# Antibody Fv variants against a bacterial DUF3791 domain-containing protein

A lysine near the N terminus of the target, a bacterial DUF3791 domain-containing protein, projects from a largely helical site into a cluster of acidic antibody side chains.

Target sequence: MTDLKKKINYTVVCIAEFADRFDIAVKDAFNYLYKYQGIAFLKEHYDIEHTLSIDDAIDDLIIVCSNNGGYLK

Starting Fv: VH: EVQLVESGGGLVQPGRSLRLSCTASGFDLEFYFMDWVRQAPGKGLEWVAEIFEAPEFDHTEYAESVKGRFTISRDDSKSIVYLQMNSLRTEDTALYYCTRDTLVEVDGFYISFMAVWGKGTTVTVSS VL: DIQMTQSPSSVSASVGDRVTITCRASQSVSSHVNWYQQKPGKAPKLLIYKASNLHSGVPSRFSGSGSGTDFTLTISSLQPEDFASYFCQQDKEPPETFGGGTKVEME

This lysine, Lys5, initially forms salt bridges with H:Glu50, H:Asp101 and L:Glu96, while Ile8, Val12, Val13 and Phe30 offer nonpolar surface to the heavy-chain loops. The prefixes H: and L: mark the antibody's heavy and light chains, each numbered sequentially, and target residues have no prefix.

All structures and binding effects are computed estimates, presumably reasonable but not measured. Each mutant is built on and compared with the template, the best design up to that point.

## CDR-H3 and the surface around Asn9

The H:L103E mutant ranks worse than the template. The leucine rests against Asn9 and Val13, whereas the glutamate variant cannot be placed reliably on the target. A charge is probably unwelcome on this partly nonpolar surface.

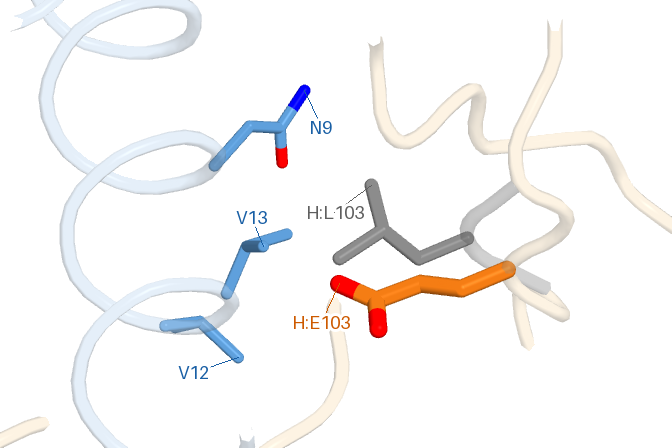
H:L103E laid onto the template's pose, with the old side chain gray, the new one orange, and target residues Asn9, Val12 and Val13 blue. Throughout, dashed lines are the polar contacts of just the one model drawn; the text follows the consensus of the predictions, so the two can differ.

H:S112Q leaves predicted binding about the same. Serine grazes Met1, Lys5 and Asn9, and glutamine grazes only Lys5 and Asn9. The extra length produces no firm contact, and serine stays.

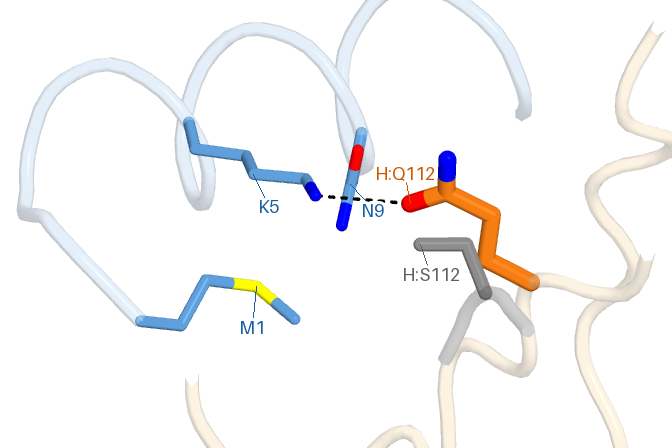
H:S112Q beside target Met1, Lys5 and Asn9.

## The Phe30 patch and the Lys5 face

With H:E30M + L:E96Y, the modelled interface improves greatly. In CDR-H1, a salt bridge to Lys27 gives way to methionine packing against Phe30, and neighbouring H:Phe31 shifts from Val12 to Ile15. In CDR-L3, tyrosine only brushes Lys5, where glutamate makes a salt bridge. Covering an aromatic ring with a flexible nonpolar side chain may outweigh the lost ion pairs, but neither mutation is tested alone. This mutant becomes the template.

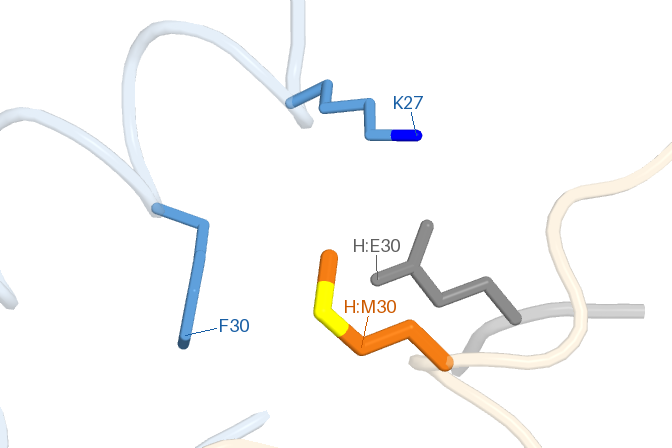
H:E30M beside target Lys27 and Phe30.

H:E50Q + L:P94Q brings a large predicted loss. The H:Glu50 salt bridge to Lys5 and the L:Pro94 contact with Thr2 disappear, and both glutamines merely skim Lys5. H:Asp101 also loses its bridge to that lysine. Leaving Lys5 without acidic partners is a plausible cause, although removing a rigid proline could contribute.

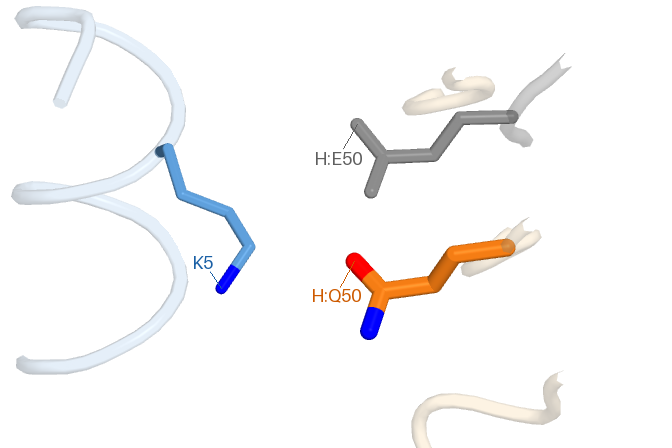
H:E50Q beside target Lys5.

Predicted binding is far weaker for H:F52N. The CDR-H2 phenylalanine covers Ile8 and Val12, a helical turn apart, and the asparagine variant has no dependable pose. A small polar amide presumably cannot replace a ring lying across these aliphatic side chains.

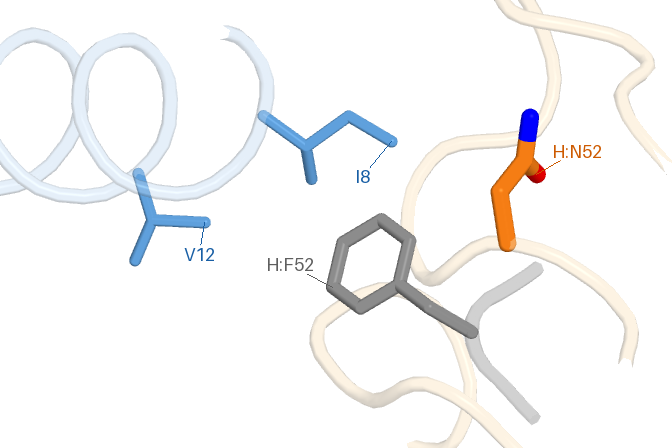
H:F52N beside target Ile8 and Val12.

## The N terminus and the first helix

H:F109E + L:H32D is predicted to boost binding. L:His32 makes only glancing contact with Met1, whereas aspartate hydrogen-bonds to its backbone, a suitable role for a carboxylate near the amino terminus. Neither residue at H:109 touches the target consistently. The hydrogen bond is the visible difference, but its contribution is not isolated. Both mutations join the template.

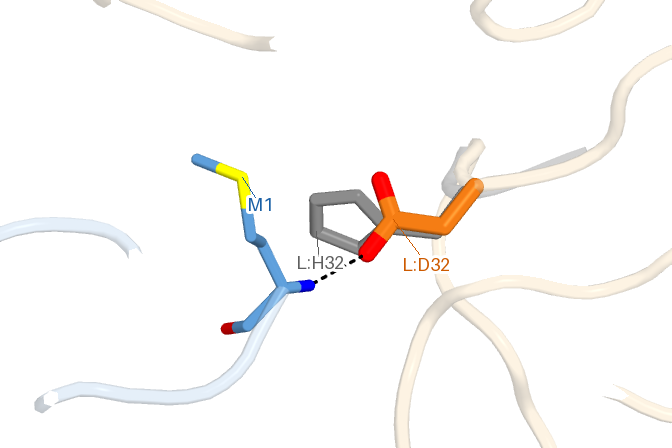
L:H32D beside target Met1.

The H:L103I + L:K92Y mutant ranks about level with the template. Isoleucine meets Asn9, Val12 and Val13 just as leucine does, and the hydrogen bond from L:92 to Met1 persists, as expected for a bond between backbones. H:Glu109 gains a salt bridge to Lys6 without evident benefit. Neither mutation is kept.

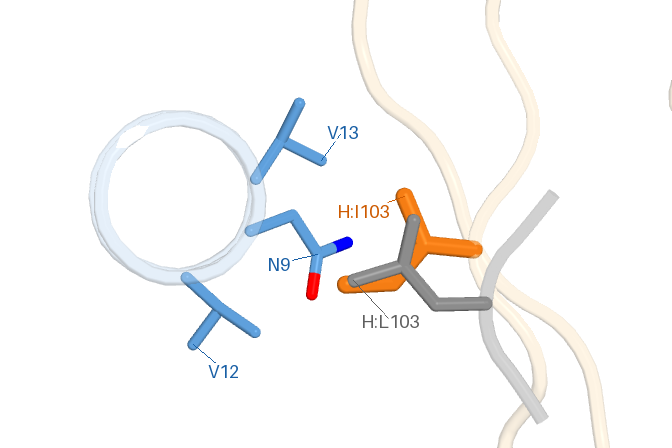
H:L103I beside target Asn9, Val12 and Val13.

H:F52W + L:D91N ranks far worse. In the template, H:Phe52 lies on Ile8 and Val12 and L:Asp91 lightly touches Met1, but the mutant's placement is uncertain. Tryptophan may be too bulky here. Together with the asparagine result, this suggests a need for both nonpolar character and the proper size, though the light-chain mutation could also be responsible.

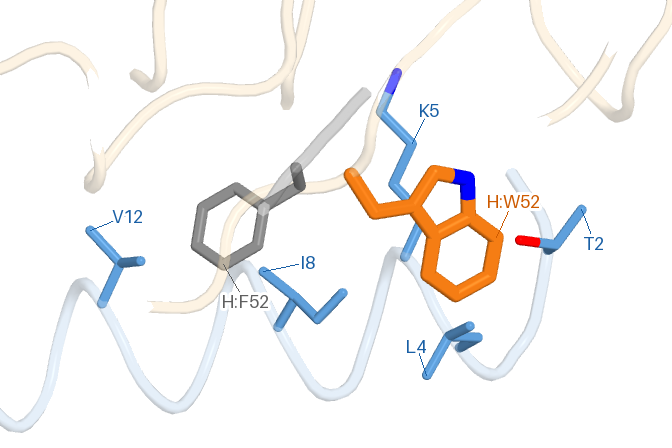
H:F52W laid onto the template's pose, with target Thr2, Leu4, Lys5, Ile8 and Val12.

## CDR-H1 and CDR-H3 across the helices

The modelled interface deteriorates with H:M30W + H:S112H. Tryptophan keeps the Phe30 contact and adds Lys27. H:Ser112 hydrogen-bonds to Asn9 in this template, while histidine bonds to both Asn9 and Lys5 and presses against them and Met1. However, H:Asp101 loses its Lys5 salt bridge and H:Leu103 loses Val13. The larger side chains may displace interactions worth more than those they add.

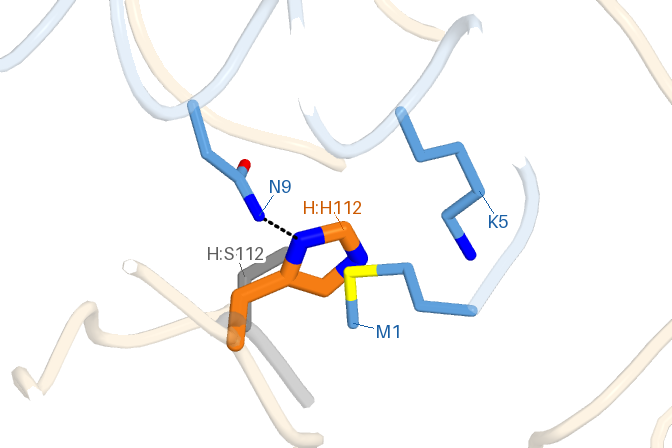
H:S112H beside target Met1, Lys5 and Asn9.

H:F33L + H:Y110F is predicted to diminish binding. Leucine at H:33 retains Lys5 but no longer reaches Ile8. Phenylalanine at H:110 preserves the backbone hydrogen bond to Asn9 and the contacts with Tyr10, Val13 and Ile54, but stops packing against Asn9. The bridge from H:Asp101 to Lys5 is also lost. Thinner coverage of the helix may explain the result, with each mutation's share unresolved.

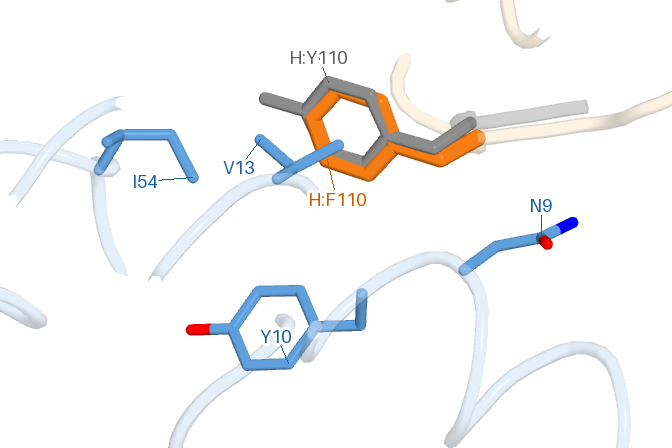
H:Y110F beside target Asn9, Tyr10, Val13 and Ile54.

For H:I111P, predicted binding is essentially unchanged. Both residues lie against Met1, so the loop appears to tolerate proline's restricted backbone without profiting from it. The template keeps isoleucine.

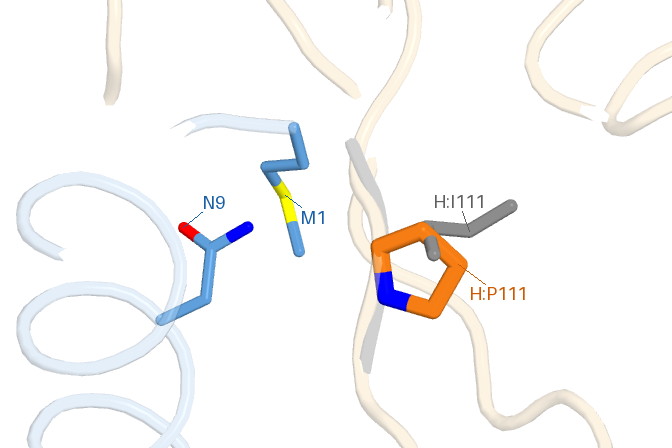
H:I111P beside target Met1 and Asn9.

H:F31Q + H:L103Y gives much weaker predicted binding. H:Phe31 sits among Ile15, Val26, Lys27 and Phe30, of which glutamine retains only Val26, and nearby H:Asp28 loses its salt bridge to Lys27. Tyrosine at H:103 holds Asn9 and Val12 but gives up Val13. Both mutations reduce nonpolar contact, and either could account for much of the loss.

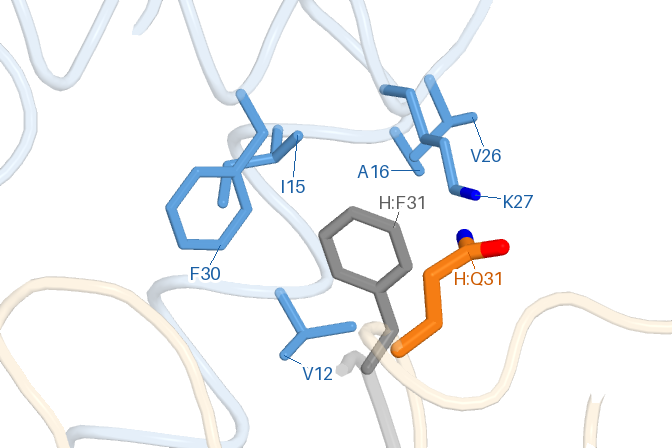
H:F31Q beside target Val12, Ile15, Ala16, Val26, Lys27 and Phe30.

H:D28E makes no appreciable difference to the ranking. Either acid pairs with Lys27, whose flexible side chain probably accommodates the extra methylene. Aspartate is retained.

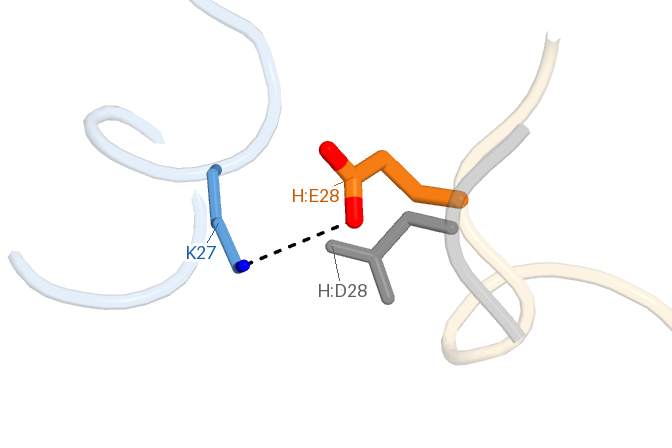
H:D28E beside target Lys27.

## The nonpolar strip from Ile8 to Ile15

H:F33L + L:P94A produces a predicted loss. Leucine again keeps Lys5 and loses Ile8, while alanine gives up the proline's faint contact with Thr2. H:His59 now reaches Ile8, apparently without compensating. Both mutants containing H:F33L rank worse, which suggests that the ring matters, although the mutation is never tested alone.

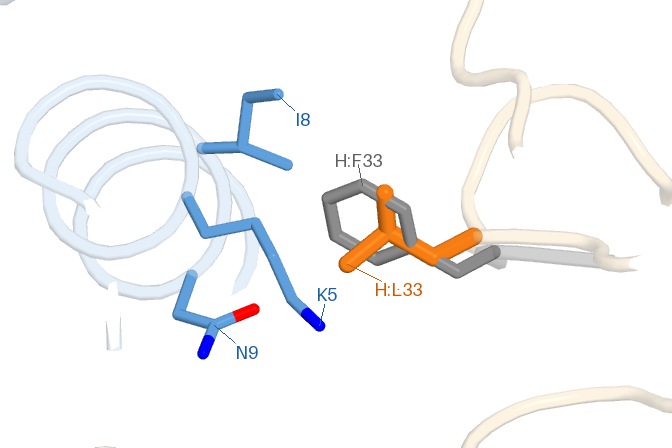
H:F33L beside target Lys5, Ile8 and Asn9.

Predicted binding is stronger with H:A54M. Alanine makes no persistent contact, whereas methionine extends from CDR-H2 to Ile15 and Phe30. Elsewhere, H:Met30 gains contact with Lys27, H:Glu56 with Ala40 and H:Phe57 with Lys7. The longer side chain likely fills unused space on the nonpolar patch that H:Phe31 also covers. The mutation is carried forward.

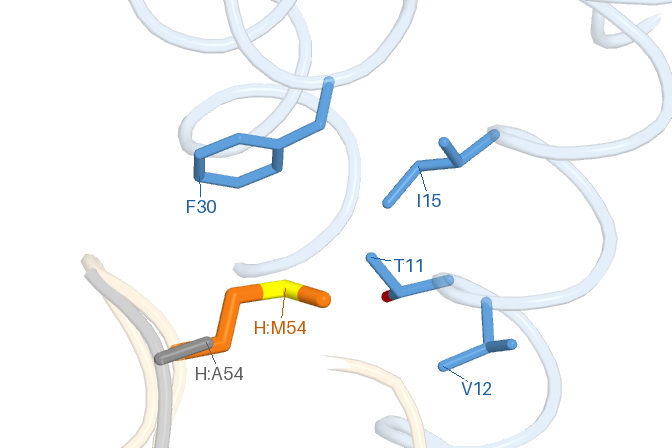
H:A54M beside target Thr11, Val12, Ile15 and Phe30.

## The whole interface

The best design overall carries H:E30M + H:A54M + H:F109E + L:H32D + L:E96Y. It ranks far better than the starting Fv, and its interface is predicted with confidence.

Final Fv: VH: EVQLVESGGGLVQPGRSLRLSCTASGFDLMFYFMDWVRQAPGKGLEWVAEIFEMPEFDHTEYAESVKGRFTISRDDSKSIVYLQMNSLRTEDTALYYCTRDTLVEVDGEYISFMAVWGKGTTVTVSS VL: DIQMTQSPSSVSASVGDRVTITCRASQSVSSDVNWYQQKPGKAPKLLIYKASNLHSGVPSRFSGSGSGTDFTLTISSLQPEDFASYFCQQDKEPPYTFGGGTKVEME

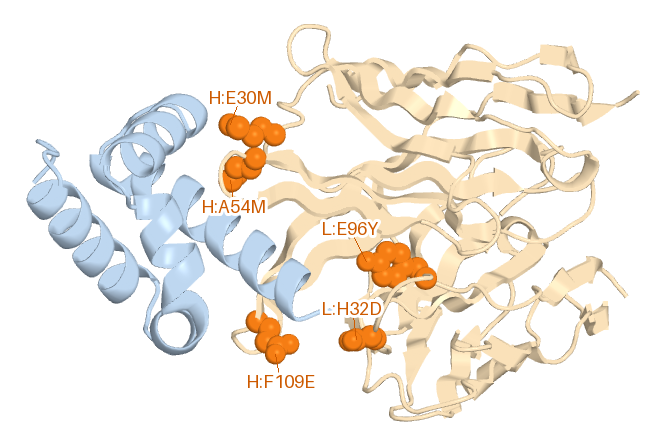
The final complex, with the target pale blue, the binder pale orange and the side chains that differ from the start as orange spheres.

The predictions favor broad nonpolar coverage of the helices. Around Ile15 and Phe30, this means phenylalanine at H:31 and flexible methionines at H:30 and H:54. Along Ile8, Val12 and Val13, it means phenylalanines at H:33 and H:52, leucine or isoleucine at H:103, and an aromatic ring at H:110. Single mutations support the preferences at H:52, H:54 and H:103, while the others rest on paired mutations and contacts.

The favored polar partners are acids at H:50 and H:101 for Lys5, either acid at H:28 for Lys27, and aspartate at L:32 for the Met1 backbone. An acid at L:96 appears dispensable. H:Pro55, H:Glu56 and H:Phe57 extend the interface toward Tyr34 and Lys43, but are never varied.

The predictions argue against polar replacements at H:31, H:52 and H:103, against neutralizing H:Glu50 or shrinking H:Phe33, and, more tentatively, against bulkier rings at H:30, H:52 and H:112. Added size appears useful where it reaches uncovered nonpolar surface and leaves the heavy-chain salt bridges to Lys5 intact.